The target is an archaeal AbrB/MazE/SpoVT family DNA-binding domain-containing protein, possibly just one domain of it. Its site spans several strands, a helix and nearby loops, and the binder was an antibody Fv. Every statement here about structure or binding comes from computed predictions, not measurements.

Target: MDVEFLARLQAQNRIQIPVEIRQRFKLKPKEFLEVEVKSLERYDTETFYAKLKPDGRITIPWEIVQVLEIKPGNLLRVRLRAEEE

Starting Fv: VH: QVQLVQSGAEVKKPGSSVKVSCKASGGTFSRRPPGWVRQAPGQGLEWVGSVFPGLDRTNYARKFQGRVTITADKSSNIAYMELTSLRFEDTAVYYCARIMFATSDEDPRSTSYILDVWGQGTTVTVSS VL: QSALTQPPSASGSPGQSVTISCTGTYNDNDDDDAVSWYQQHAGKVPKLMIFEVKFRPSGVPDRFSGSKSGNTASLTVSGLQAEDEADYYCSSFDIESKTTVFGGGTKLTVL

Co-folded model of the target and the binder:
Amino acid sequence: MDVEFLARLQAQNRIQIPVEIRQRFKLKPKEFLEVEVKSLERYDTETFYAKLKPDGRITIPWEIVQVLEIKPGNLLRVRLRAEEE
Amino acid sequence: QVQLVQSGAEVKKPGSSVKVSCKASGGTFSRRPPGWVRQAPGQGLEWVGSVFPGLDRTNYARKFQGRVTITADKSSNIAYMELTSLRFEDTAVYYCARIMFATSDEDPRSTSYILDVWGQGTTVTVSS
Amino acid sequence: QSALTQPPSASGSPGQSVTISCTGTYNDNDDDDAVSWYQQHAGKVPKLMIFEVKFRPSGVPDRFSGSKSGNTASLTVSGLQAEDEADYYCSSFDIESKTTVFGGGTKLTVL
């Protein structure tokens, strides 16, 4: 899997993974995703692991939010990568 | 591809200091401050510490508190670990390693650090 | 979390499974799943094999698996191969202090 989409940062530093992507790649809650986030304003990129929640969201680490200087409402470029299981 | 390249081997006398460098190439090292781990000859891995300069945090193992200083140059991809008042038992290979963040909690502050990319190591020998 | 105990050695024949234990993975953080496993071949640098008890980073074969029961985490190597001969270290991470504790290591020998 190697897929990219745009998402807005929500409250509690969460982003929604589109249902189409979750269904296409059979993403399961409680599994970790390798996530790359790019701030569209600053052209900075950070990568982390995040556990997929049952509601289809992931949480961005507080450290990443501070380093990228992003806030709720900001638009982010999100990239997900995984080798097939 | 992130690679971590460390400074060369050092031979030091007891009571002196050593400063090991770690340079990131091809990555975002300045935003992912390295952790430092050492390994004495024939022994296991031991955490030394890390820093997060953008957040004004230091995370030194208790054993090294007061003797270690870890810095990172925000304007370059170079980090340093300085260990003072060297003893014979400080003889070890010193590794820098990239910290990768993992969050499994609803609290964005509940983030664990894992060490996913390792430098080649710097041998520090303390002898008289 | 003050110490992680691993057996000093383990062994198996090619094609078999070997399990390495790591006891005392409990720590002060809210998530007792902050357990990782590192592989180190002789004379080489460590490599991350497992994090968060059971997650494999990209490029780690699925014959390496992790689990946890009570205060003991386990690394299982199935379909044992000669290149699996290495030292294996567990670690736990304290979220509050942001520090890592390593186990003493297990030397895995492939017979």

HC and LC mean the binder's heavy and light chains, each numbered sequentially rather than by an antibody scheme. At the start, HC CDR3 ran along the target strand carrying Tyr49 and Lys51, while HC CDR2 faced the helix around target Glu63.

Step 1 combined HC T103S and HC T111V, which improved predicted binding over the starting design. Like the threonine, HC Ser103 made backbone hydrogen bonds with target Tyr49 and Lys51, but it traded packing on target Thr59 for a hydrogen bond to that residue's backbone. HC Val111 kept target Pro61, a suitable nonpolar partner, and gave up target Glu63. Neither edit could be credited alone, and both were carried forward.

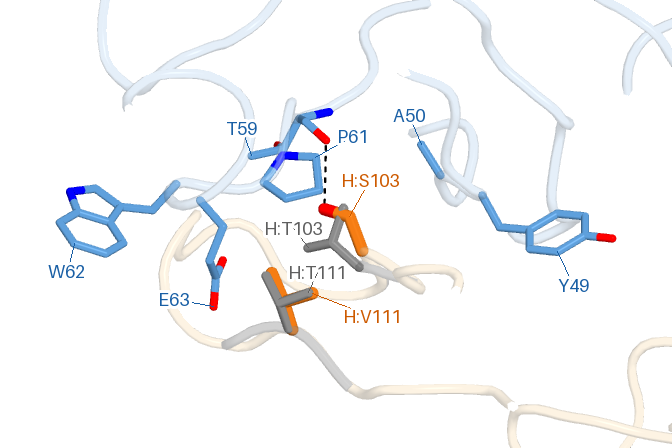
HC T103S and T111V near target Tyr49, Thr59, Pro61 and Glu63, with old side chains gray, new ones orange and target residues blue. The close-ups each come from a single predicted structure, whose polar contacts are dashed; the description keeps to bonds found in a majority of the models.

In step 2, with HC L55Y and LC F51L, predicted affinity declined steeply against the running best. HC Tyr55 added a hydrogen bond to target Glu63 but lost the leucine's contact with target Gln66. LC Phe51 had rested against target Phe32 and Tyr49, whereas leucine reached only Tyr49. Thinner aromatic packing may have contributed, and both edits were dropped.

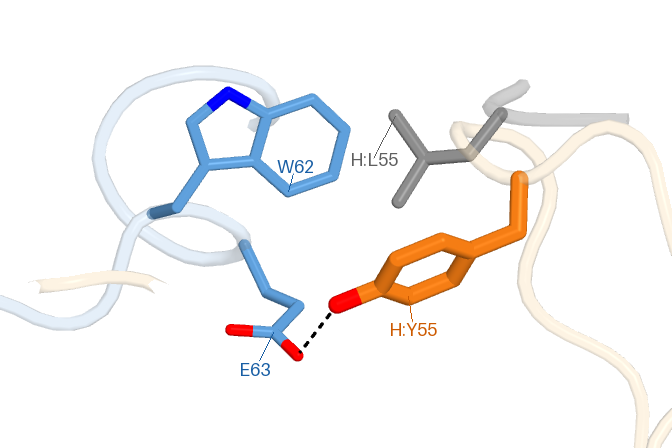
HC L55Y by target Trp62 and Glu63, with the old binder superimposed on the new pose.

Step 3's LC F55H variant showed essentially unchanged predicted binding. Histidine still lay against target Phe32 but let go of target Glu31, while HC Ser104 picked up target Lys51. A smaller, more polar ring apparently sufficed, but phenylalanine stayed.

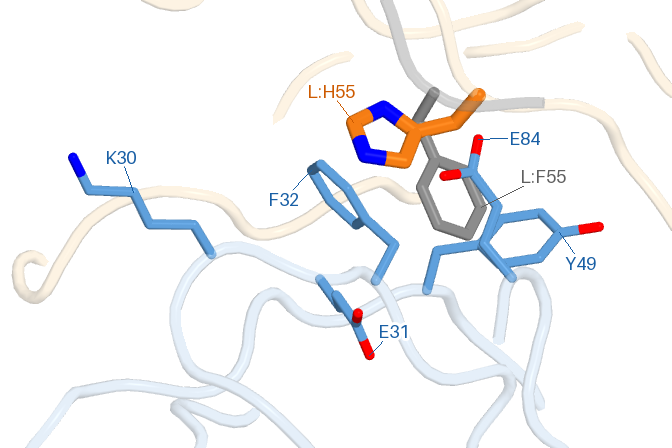
LC F55H near target Glu31, Phe32 and Tyr49.

Step 4 brought HC R109E and HC V111I, which sharply lowered predicted binding. HC Glu109 touched target Trp62 as arginine had, and HC Ile111 reached target Glu63 as well as Pro61. Elsewhere, HC Asp105 gained contacts while HC Arg32, Ser103 and Ser104 lost some. An acid near target Glu63 might be unfavorable, but the contacts gave no clear cause. Neither edit was kept.

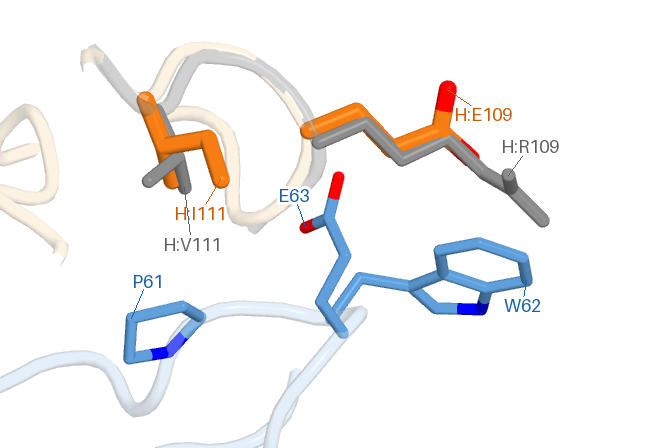
HC R109E and V111I beside target Pro61, Trp62 and Glu63.

With HC S103P and HC D105E in step 5, recognition of the target was expected to deteriorate badly. No reliable bound arrangement emerged, so new contacts could not be read. HC Asp105 had only grazed target Thr59, whereas HC Ser103 paired with the target strand. Proline lacks the backbone NH used in such pairing, making it the likelier culprit. Both were discarded.

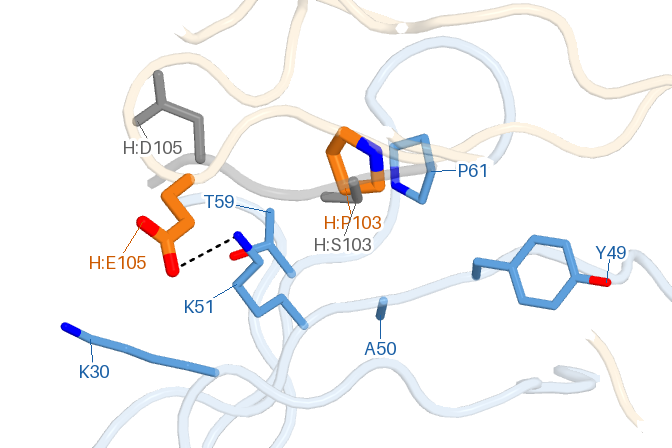
HC S103P and D105E with target Tyr49, Lys51 and Thr59.

Edited by HC S103G alone in step 6, the binder was predicted to bind less strongly. Glycine kept the backbone bond to target Tyr49 but lost target Lys51, Ala50, Thr59 and Pro61. HC Phe101, Ser104 and Glu106 also shed packing, despite gains at HC Asp105. A side chain here probably both fills space and steadies the loop, so serine remained.

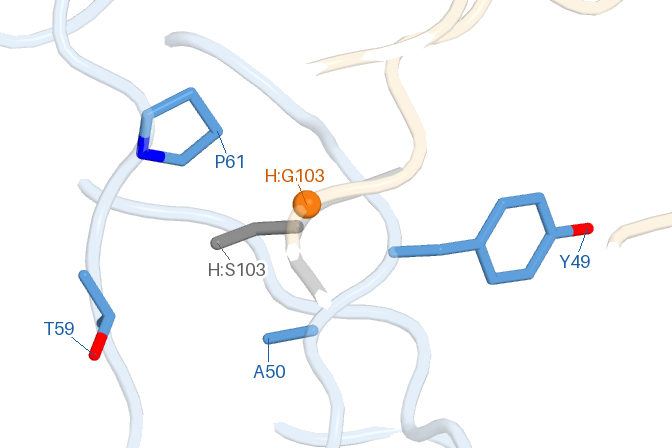
HC S103G beside target Tyr49, Ala50, Thr59 and Pro61.

What HC R31S with HC P108Y did to predicted binding in step 7 was reduce it greatly. HC Ser31 hydrogen-bonded to target Glu46 but lost arginine's salt bridge to target Asp44 and its hold on target Val67. HC Pro108 had nestled against target Asn13, Thr59 and Trp62, with a backbone bond to Trp62. Tyrosine made no lasting contact, suggesting a poor fit, although either edit could have hurt. Neither was retained.

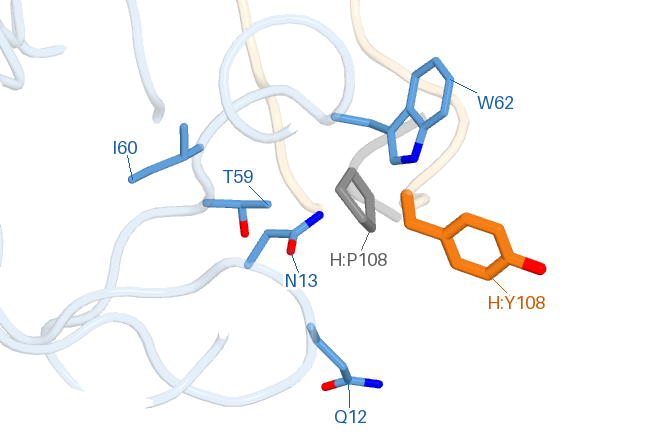
HC P108Y near target Asn13, Thr59 and Trp62.

For step 8's HC G54F and HC D105S variant, computed affinity improved. HC Gly54 had no persistent partner, but phenylalanine reached target Gln66, Val67 and Glu69, plausibly covering exposed surface at the helix end. HC Ser105 made a backbone hydrogen bond to target Thr59, which aspartate had only brushed. Their shares could not be separated, and both joined the running best.

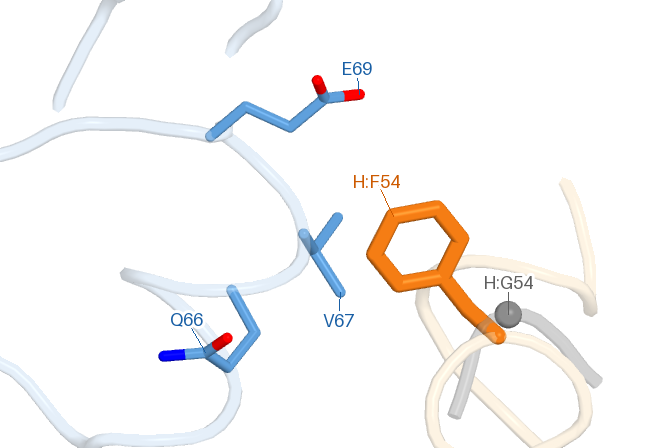
HC G54F with target Gln66, Val67 and Glu69.

Step 9's HC A102V variant showed better predicted binding. Alanine had scarcely reached target Phe32 and Tyr49, while valine packed against both, probably because its extra methyl groups filled a gap beside the rings. HC Val111 also reached target Glu63, and a backbone bond to target Lys53 passed from HC Ser104 to Ser105. The valine was carried forward.

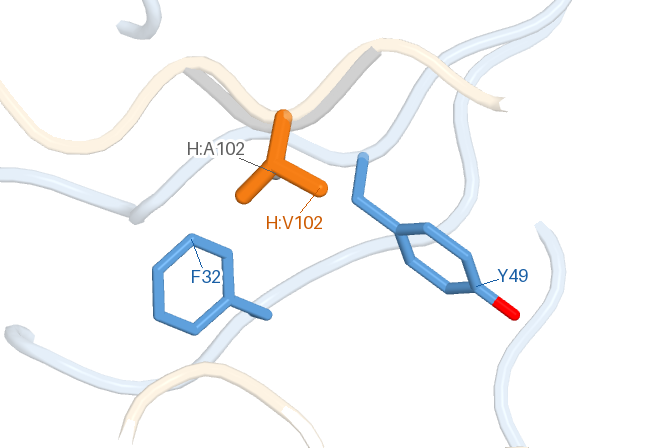
HC A102V beside target Phe32 and Tyr49.

In step 10, HC R32D and HC P108S lowered predicted binding. HC Arg32 had formed a salt bridge with target Glu46 and a hydrogen bond to the backbone of target Thr47. Aspartate lost both and set a negative charge near Glu46, where repulsion was plausible. HC Ser108 kept the backbone bond to target Trp62 and hydrogen-bonded to target Asn13, but lost Thr59. Both edits were set aside.

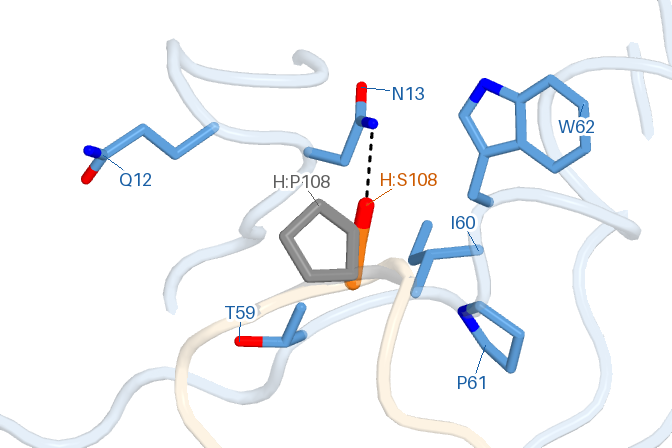
HC P108S among target Asn13, Thr59 and Trp62.

Under HC S103W and HC P108L in step 11, modelled recognition deteriorated severely. HC Trp103 preserved the strand pairing but lost target Ala50 and the hydrogen bond to target Thr59. HC Leu108 had no stable contact, and HC Ser105 and Glu106 lost backbone bonds to target Lys53 and Arg14, respectively. Bulk at either position may have displaced the loop, and neither edit survived.

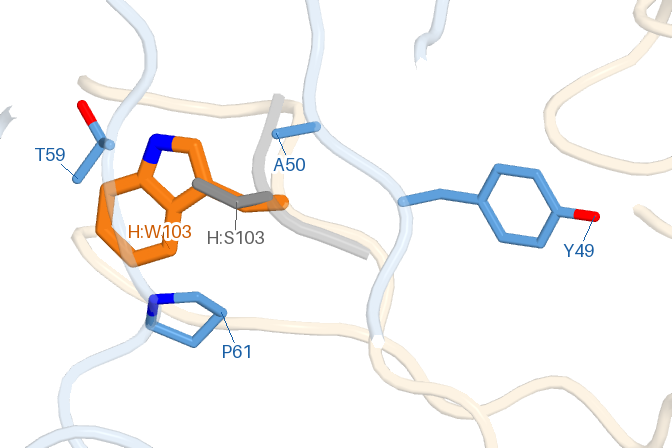
HC S103W by target Tyr49, Ala50, Thr59 and Pro61.

Given HC R57H and HC S103V in step 12, the binder was expected to bind far less strongly. HC Arg57 had formed a salt bridge with target Glu63, while the shorter, mostly neutral histidine merely skimmed target Trp62. HC Val103 kept the strand pairing but, lacking a hydroxyl, only packed against target Thr59. Either lost polar interaction could have mattered, and the running best stood.

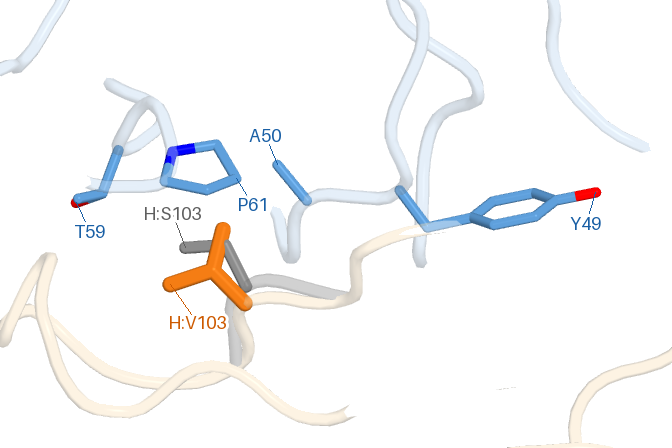
HC S103V alongside target Tyr49, Ala50, Thr59 and Pro61.

Step 13's HC R31K and HC E106D did essentially nothing to predicted binding. HC Lys31 kept arginine's packing and hydrogen bond at target Val67, without its closeness to the like-charged target Arg42. HC Asp106 still held target Arg14, though its salt bridge moved from there to target Lys53. Preserving both charges apparently preserved their roles. Neither edit was adopted.

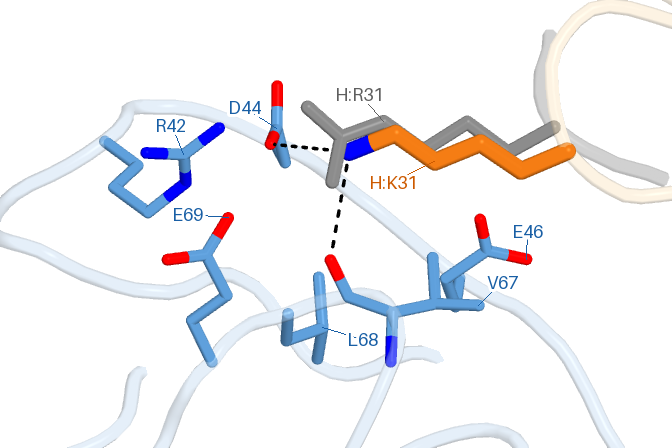
HC R31K near target Arg42, Asp44 and Val67.

For HC R32Q in step 14, predicted affinity held about steady. Glutamine lost arginine's links to target Glu46 and Thr47, while HC Phe52 gained packing on target Glu63 and Val67. The salt bridge thus looked dispensable, suggesting that step 10 suffered from the added negative charge or the loss of HC Pro108. Arginine stayed.

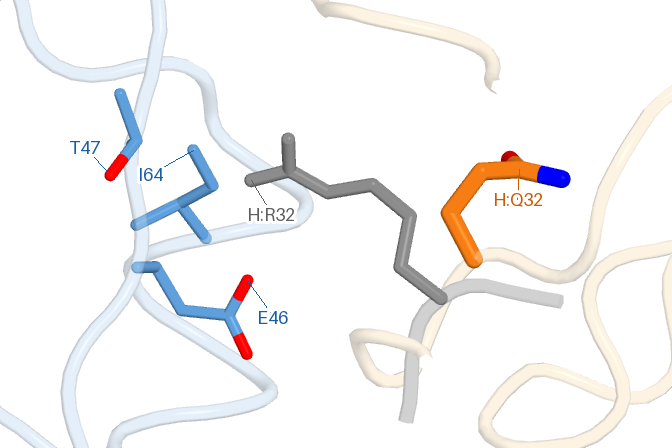
HC R32Q beside target Glu46 and Thr47.

Step 15's HC Y113R and LC S58H variant showed much the same predicted binding. Old and new residues alike were marginal, HC 113 near target Glu63 and LC 58 near target Glu83. LC Lys98 lost its salt bridge to Glu63 and LC Gly59 its backbone bond to Glu83, with no evident net cost. These edits were not kept.

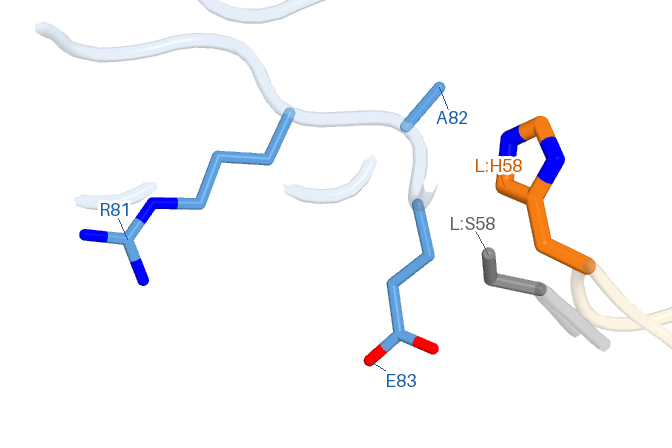
LC S58H near target Arg81 and Glu83.

The overall best was the step 9 design, carrying HC G54F, A102V, T103S, D105S and T111V. It was predicted to bind far better than the start, with a confidently modelled interface. HC Phe54's helix contacts did not persist in that model, leaving its role uncertain.

Final Fv: VH: QVQLVQSGAEVKKPGSSVKVSCKASGGTFSRRPPGWVRQAPGQGLEWVGSVFPFLDRTNYARKFQGRVTITADKSSNIAYMELTSLRFEDTAVYYCARIMFVSSSEDPRSVSYILDVWGQGTTVTVSS VL: QSALTQPPSASGSPGQSVTISCTGTYNDNDDDDAVSWYQQHAGKVPKLMIFEVKFRPSGVPDRFSGSKSGNTASLTVSGLQAEDEADYYCSSFDIESKTTVFGGGTKLTVL

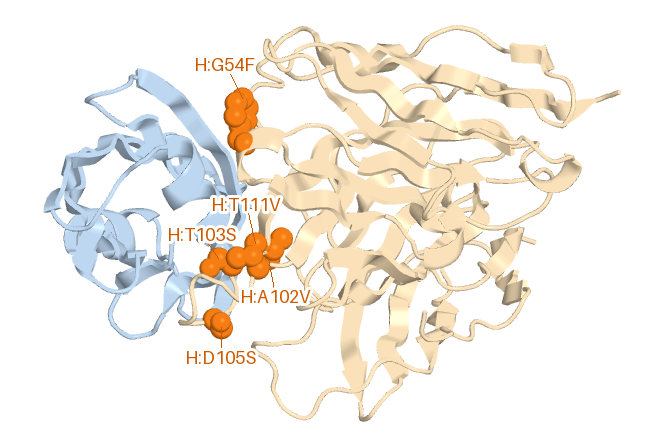
The whole final complex, with the target pale blue, the binder pale orange and side chains differing from the start as orange spheres.

For this target, the predictions favor an HC CDR3 whose backbone pairs with target Tyr49 and Lys51 through HC Phe101 and a small residue at HC 103, with serine in the best design. They favor hydrophobic cover over target Phe32 and Tyr49, most clearly from HC Val102, supported by LC Phe51 and a ring at LC 55. With less certainty, they favor keeping proline at HC 108 by target Asn13 and Thr59, an acid at HC 106 by target Arg14 and Lys53, and arginine at HC 57 facing target Glu63.

They argue against glycine at HC 103. Proline or tryptophan there, bulky residues at HC 108 and acids at HC 32 or 109 also look risky, although each was tested only alongside another edit.